A binder for this site on a Streptomyces ANTAR domain-containing protein faces a mixed chemical problem. The target's helices present greasy side chains, interspersed with polar groups and exposed backbone. Covering the grease is favorable, but covering a polar group costs energy unless something replaces the water it loses.

The target: METEPEVFSQDEAVRLLREIEQLKRAMESRPVIDMARGMLMAGFACTPDEAWNLLVAVSQHANIKVRLVAQAVTSTAAGEPMPADLQRHLTEAVRAWLARRGPGPDGSPRR

The starting design, a 63-residue minibinder: MSEEEKKHFARELRKLEKNFDGEISAIEEGIETGKSPPSKERLEGMKRFLKQMKSMVMRNLGQ

In silico complex, binder last:
């Protein structure tokens, strides 16, 4: 009676612990680039590919690795303002993105 | 830029401004009510990011 209530076997417990460990590893293995993309997606209401293209554009124009651009983006959450040259390049990437994206003049898809 | 392209850009910039404001407002409500799943610290961090991005965009592109 007191030993009968759970269908939960030893094998199921091991599997659950493994799933928890895999989730923890996935959370720990999220690179700073993925975090920056998520922040950009939320803030700019853009797709994952558009967020990536913003990061790449800044990286190319500033001539630094994409990881360092992403690090500057995520550091704003800790209160660190983006360096002025990175802000300028990001502003220009956003300008180009706004000019290209969204529906046409009357809400139709752009061609 | 053509006049049509200028109107498109202005429209998209306004949409972006509304998204910044909407996300910031949702975060503030989550902090105030305590119903949001993310921690207050994480919500404050996202708010700092959004405010910096809005300031950057509107200062440099919005005039």
């Amino acid at each position: 009676m007191e030993t009968e209530p759970e269908v939960f076997s030893q094998d199921e417990a091991v599997r659950l612990l493994r799933e928890i460990e895999q989730l923890k590893r996935a959370m720990e293995s999220r690179p700073v680039i993925d975090m920056a993309r998520g922040m950009l997606m939320a803030g700019f209401a853009c797709t994952p590919d558009e967020a990536w293209n913003l990061l790449v554009a800044v990286s190319q124009h500033a001539n630094i690795k994409v990881r360092l651009v992403a690090q500057a983006v995520t550091s704003t959450a800790a209160g660190e303002p983006m360096p002025a040259d990175l802000q300028r390049h990001l502003t220009e990437a956003v300008r180009a993105w706004l000019a290209r994206r969204g529906p046409g003049p009357d809400g139709s898809p752009r061609r | 830029m053509s006049e049509e392209e200028k109107k498109h850009f202005a429209r998209e910039l306004r949409k972006l401004e509304k998204n910044f404001d909407g996300e910031i407002s949702a975060i503030e409500e989550g902090i105030e009510t305590g119903k949001s799943p993310p921690s207050k610290e994480r919500l404050e961090g996202m708010k700092r990011f959004l405010k910096q991005m809005k300031s950057m965009v509107m200062r440099n592109l919005g005039q």

Every structure and binding outcome here comes from computation, with nothing measured at the bench. Each mutant is built on the best design so far, the incumbent, and compared with it.

G30F puts phenylalanine in the binder's loop, where Gly30 has no lasting contact with the target. What is the consequence for binding?

Result: Greatly reduced predicted binding. The mutant has no reliable placement on the target. Glycine allows backbone angles that other residues resist, so the loop may need it to arrange the binder's two helices.

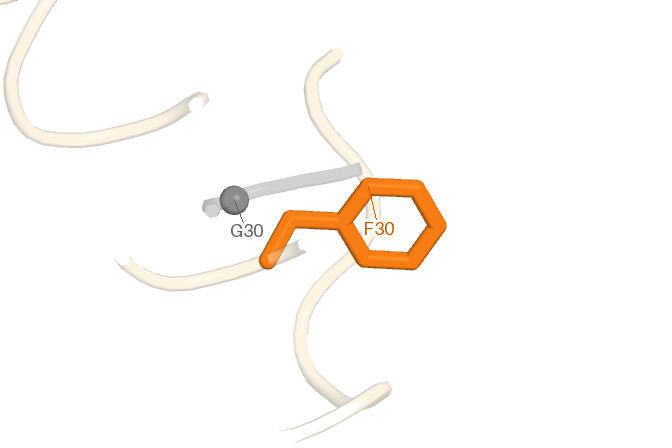
G30F overlaid on the earlier pose, with old in gray and new in orange; target residues, blue in these close-ups, are too distant to appear. Each close-up shows one of several predicted models, with close polar atoms joined by dashes; the text goes by what most predictions agree on, which may be fewer bonds.

Q52L replaces Gln52 in the binder's second helix, which rests against the target's Thr76 and Pro81 and hydrogen-bonds to the backbone of its Met82. How does the swap alter the interaction?

Result: The predicted interaction is sharply diminished, and no convincing complex forms. Leucine's side chain cannot hydrogen-bond, so it probably leaves the target's backbone without a partner.

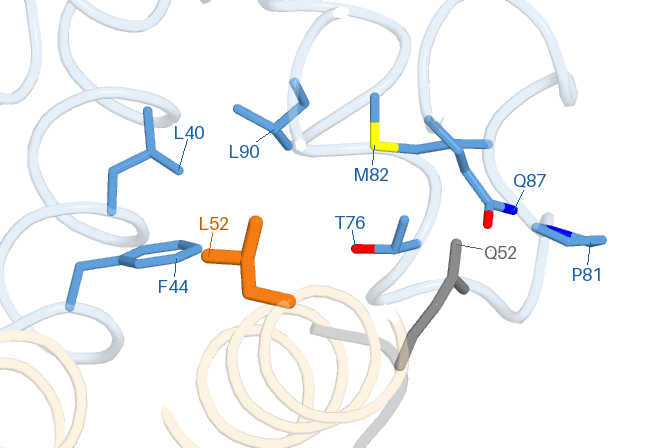
Q52L overlaid on the earlier pose, near target Thr76, Pro81 and Met82.

E12K reverses the charge of Glu12, which reaches from the binder's first helix to the target's Leu98 and Arg101. How does this mutant stack up against the incumbent?

Result: Far behind it in predicted binding, with no dependable docking position. A likely reason is that glutamate complements the positive target arginine, whereas lysine repels it.

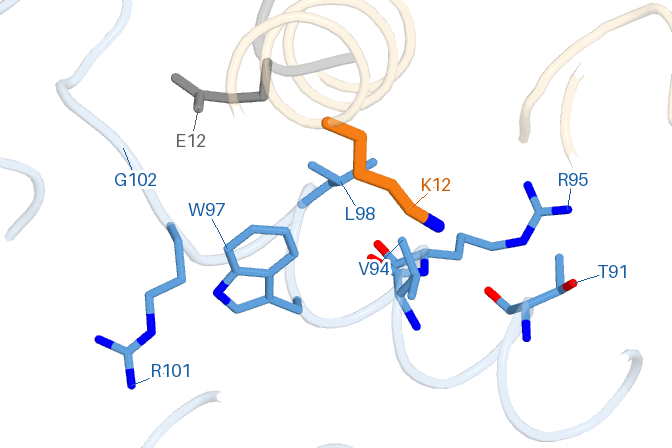
E12K overlaid on the earlier pose, near target Leu98 and Arg101.

E12W trades the same binder glutamate, beside target Leu98 and Arg101, for tryptophan. What's the binding verdict?

Result: Unfavorable, with much weaker binding predicted. The binder's placement is uncertain. Tryptophan can lie against both leucine and arginine in principle, but here its bulk apparently cannot make up for the lost negative charge.

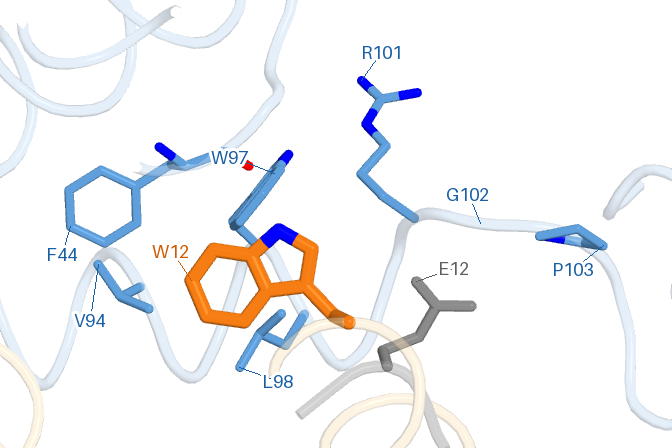
E12W overlaid on the earlier pose, near target Trp97, Leu98 and Arg101.

L50N puts asparagine in place of the binder's Leu50, a second-helix residue that only grazes target Gly43. Is this mutant worse at binding than the incumbent?

Result: Yes, it is predicted to be far worse, and no clear bound arrangement emerges. So faint a contact hardly explains the loss. Leucine may support the binder's own packing, and asparagine is both polar and a poorer helix former.

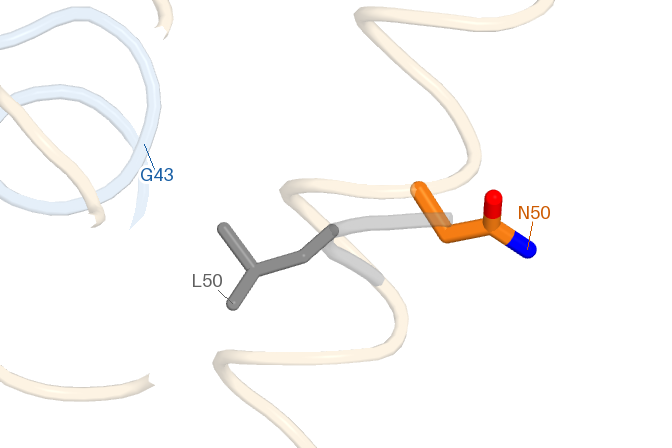
L50N overlaid on the earlier pose, beside target Gly43.

E12F offers the target's Leu98 and Arg101 a phenylalanine where they normally meet binder Glu12. What does that mean for binding?

Result: Much reduced binding in the prediction, with no settled position on the target. Lysine, tryptophan and phenylalanine all remove the carboxylate, which suggests that the acid itself matters beside this arginine.

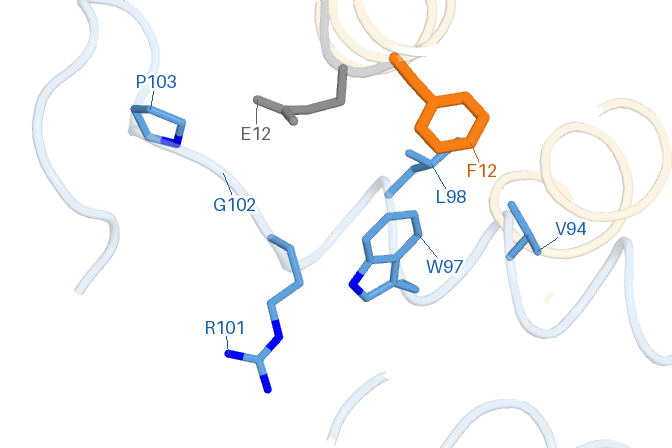
E12F overlaid on the earlier pose, near target Trp97, Leu98 and Arg101.

F9Y adds a hydroxyl to Phe9 in the binder's first helix, whose ring lies against target Arg95, Leu98 and Ala99. How does the interaction change?

Result: The predicted interaction is essentially unaltered. Tyr9 still meets target Arg95 and Leu98 but no longer Ala99, and binder Leu16 loses touch with target Leu98. The shared aromatic ring seems to be enough. The incumbent keeps Phe9.

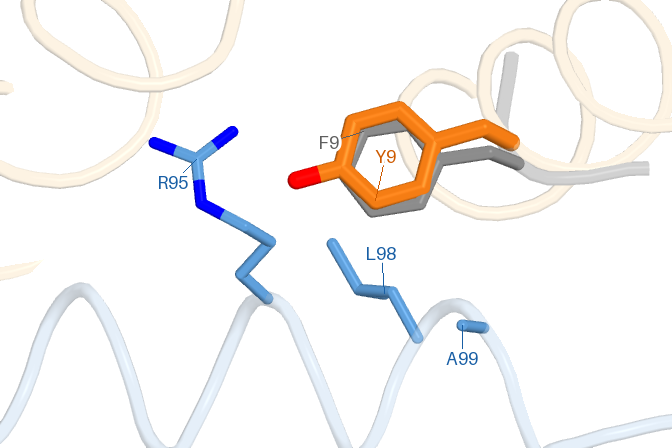
F9Y with target Arg95, Leu98 and Ala99.

L43D turns Leu43, in the binder's second helix and without steady target contact, into aspartate. Where does this mutant stand against the incumbent?

Result: Ahead of it in predicted binding, so L43D is carried forward. Asp43 makes no steady contact either, leaving the gain unexplained by the interface. One possibility is that an acid near the start of this helix, close to the binder's Lys40 and Lys47, helps steady the fold.

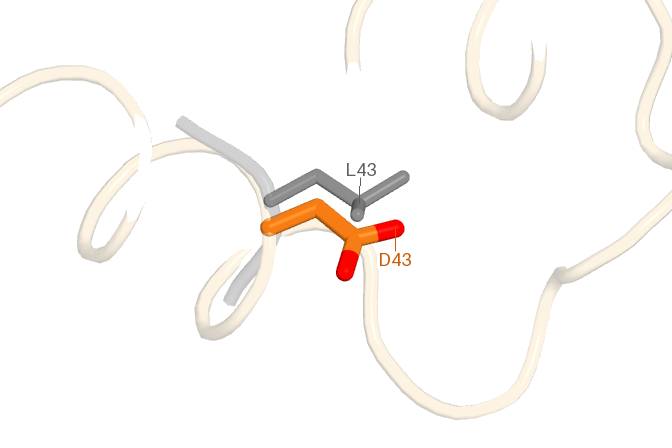
L43D, with no target residue near enough to draw.

F20D places aspartate at Phe20 in the binder's first helix, where the ring covers target Gly43 and Phe44. What's the verdict on binding?

Result: Unfavorable, with far weaker predicted binding and no trustworthy placement. Glycine leaves a flat surface that suits a ring, and the neighboring phenylalanine is hydrophobic. Aspartate probably gives up that packing while bringing a charge that is costly to bury.

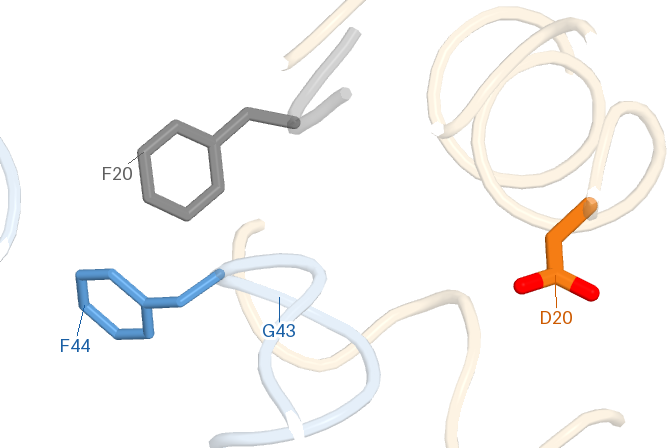
F20D overlaid on the earlier pose, beside target Gly43 and Phe44.

F49L substitutes leucine for Phe49 in the binder's second helix, nestled among target Met39, Leu40, Val73 and Thr76. Does this mutant bind worse than the incumbent?

Result: Yes, much worse according to the prediction, which cannot place it with confidence. Leucine is hydrophobic too, so this largely nonpolar patch appears to need the size or flat shape of the ring.

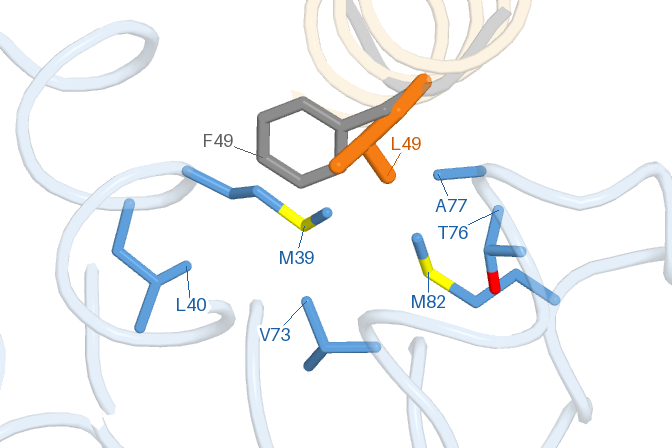
F49L with target Met39, Leu40, Val73 and Thr76.

Q52E converts the amide of binder Gln52, which touches target Thr76 and Pro81 and bonds to the Met82 backbone, into an acid. What is the consequence for binding?

Result: Predicted binding is about unchanged, and Gln52 stays. Glu52 keeps the contact with target Thr76 and a hydrogen bond to the Met82 backbone, loses Pro81, and adds a hydrogen bond to target Gln87. Set beside Q52L, this suggests that hydrogen bonding matters more here than charge.

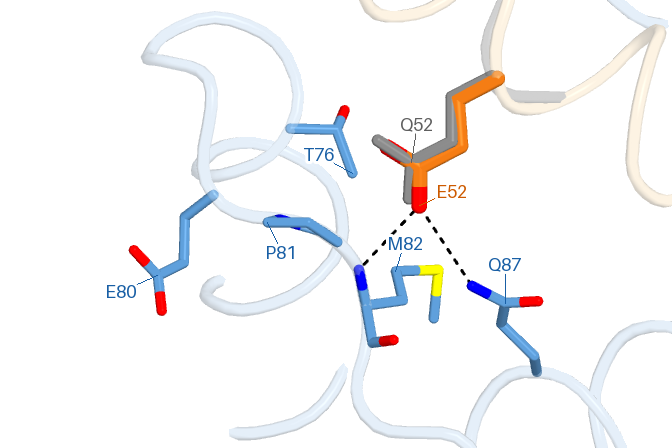
Q52E with target Thr76, Pro81, Met82 and Gln87.

L13H brings histidine to the binder's first helix, where Leu13 leans on target Leu98. What does the swap do to the interaction?

Result: The modelled interaction is greatly diminished. His13 holds no consistent contact with the target. A polar ring is probably a poor substitute in a leucine-to-leucine contact, and it may also disturb packing within the binder.

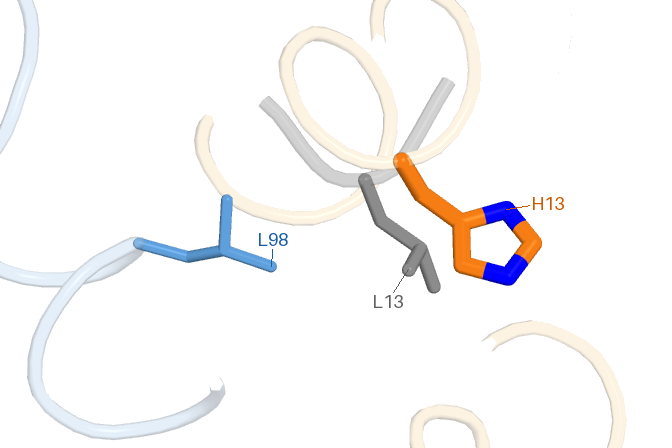
L13H with target Leu98.

M56I exchanges flexible Met56, in the binder's second helix against target Gln87 and Leu90, for branched isoleucine. How does it compare with the incumbent?

Result: Roughly level in predicted binding. Ile56 keeps the same partners. Nearby, binder Gln52 gains a hydrogen bond to the backbone of target Glu80, and binder Met53 picks up target Met82 and Leu90. The extra contacts bring no clear benefit, and either hydrophobic side chain seems adequate. Met56 remains.

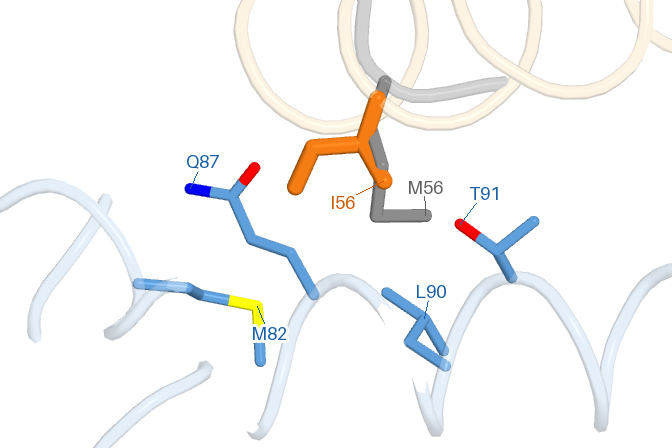
M56I with target Met82, Gln87, Leu90 and Thr91.

G45M adds a methionine side chain at Gly45 in the binder's second helix, which just brushes target Ala77. What's the binding verdict?

Result: Unfavorable, with weaker binding predicted. Binder Met45 and Phe49 now both press against target Ala77, but binder Gln52 loses target Pro81 and binder Leu61 loses target Val94. The added bulk may nudge the helix, buying local contact at the expense of fit farther along.

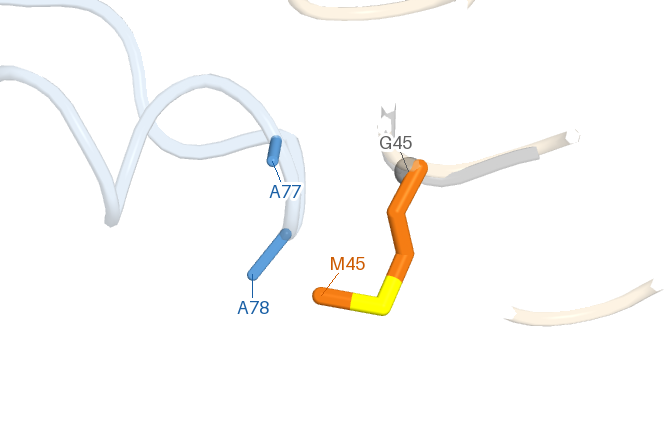
G45M with target Ala77 and Ala78.

L50M replaces binder Leu50, at the edge of contact with target Gly43, with the longer methionine. Is binding worse than the incumbent's?

Result: Yes, it is predicted to be worse, although Met50 reaches target Ala42 and Gly43. The loss is milder than with asparagine, which suggests that hydrophobic character helps here and that leucine's branched shape fits better.

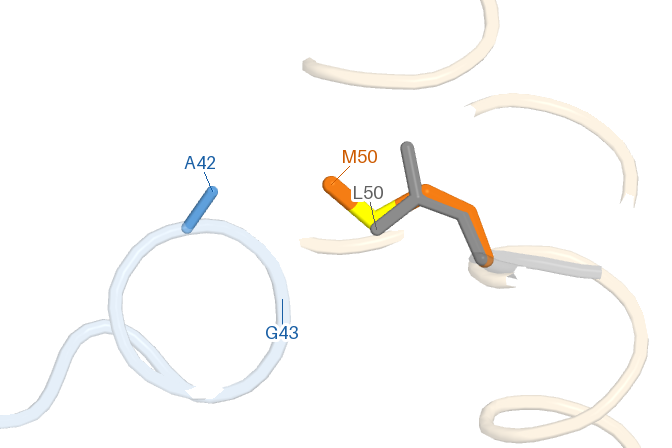
L50M with target Ala42 and Gly43.

A26K installs lysine at Ala26, late in the binder's first helix and without regular target contact. What follows for binding?

Result: Enhanced predicted binding, and A26K joins L43D in the incumbent. Lys26 has no regular target contact either, so the cause is presumably indirect. It lies about a helical turn from the binder's Glu23 and Glu29, where a positive charge could stabilize the helix.

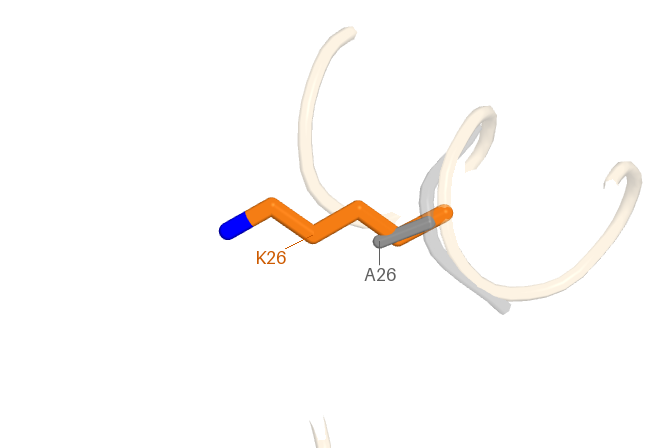
A26K, with no target residue near enough to draw.

L50H puts histidine at binder Leu50, which skims target Gly43. How does this alter the interaction?

Result: The computed interaction is strongly diminished. His50 settles against target Ala42, while distant binder His8 loses its packing and backbone hydrogen bond with target Ala99, along with its hydrogen bond to target Arg110. Together with the asparagine and methionine swaps, this suggests that leucine helps set how the whole binder sits.

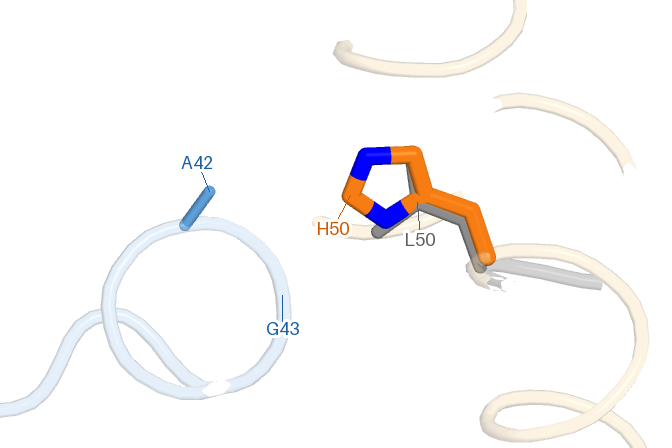
L50H with target Ala42 and Gly43.

K26E flips the charge of binder Lys26, which has no steady partner on the target. How does this mutant stack up against the incumbent?

Result: Behind it in predicted binding, so Lys26 stays. Glu26 also lacks a target partner, and contacts cannot explain the difference. Repulsion from the binder's nearby glutamates would fit both this loss and the gain with lysine.

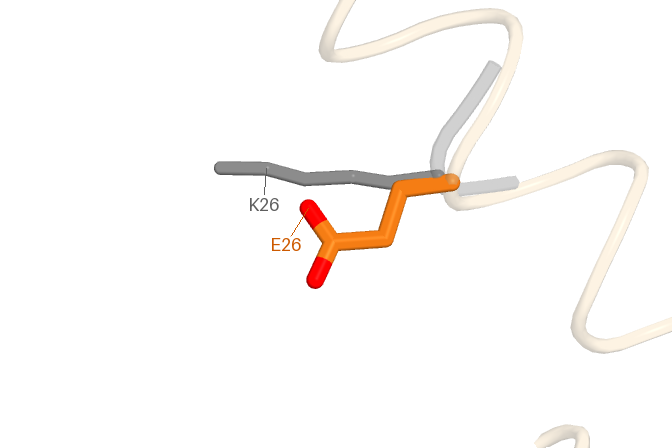
K26E, with no target residue near enough to draw.

The best design overall carries L43D and A26K, and its predicted binding is far better than that of the starting design.

Its sequence: MSEEEKKHFARELRKLEKNFDGEISKIEEGIETGKSPPSKERDEGMKRFLKQMKSMVMRNLGQ

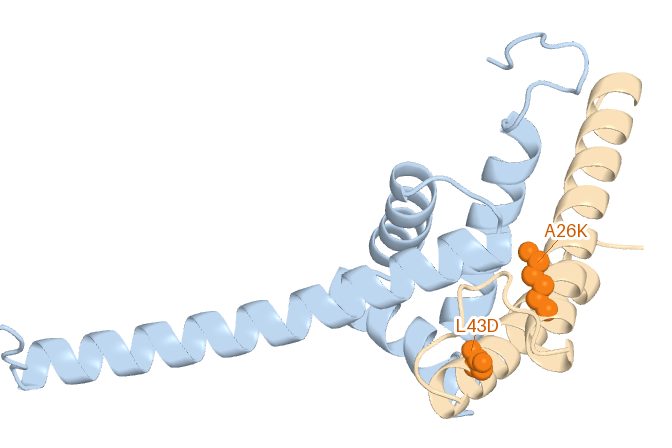
The final complex, with the target in pale blue, the binder in pale orange, and the L43D and A26K side chains as orange spheres.

So what does this target want? The predictions favor a hydrophobic center with aromatic anchors: binder Phe49 against target Met39, Leu40 and Val73, and binder Phe20 over target Gly43 and Phe44. Binder Leu16, Met53 and Val57 also gather around target Phe44, though no swap tests them. There is more freedom at binder position 9, which accepts phenylalanine or tyrosine, and at 56, which accepts methionine or isoleucine.

Around that center, the predictions favor matched polar groups. Binder Glu12 forms a salt bridge with target Arg101 in the final model, and binder position 52 needs a hydrogen-bonding side chain, glutamine or glutamate, at the backbone of target Met82. Binder His8, Asn19 and Arg48, also untested, bond to other stretches of target backbone.

Behind the interface, the predictions favor keeping the binder's Leu13, Gly30 and Leu50, with aspartate at 43 and lysine at 26, although none holds a steady target contact in the final model. They weigh against shrinking or charging the aromatic anchors, removing the acid at 12, making 52 nonpolar, and adding reach at 45 or 50 merely to touch more of the target.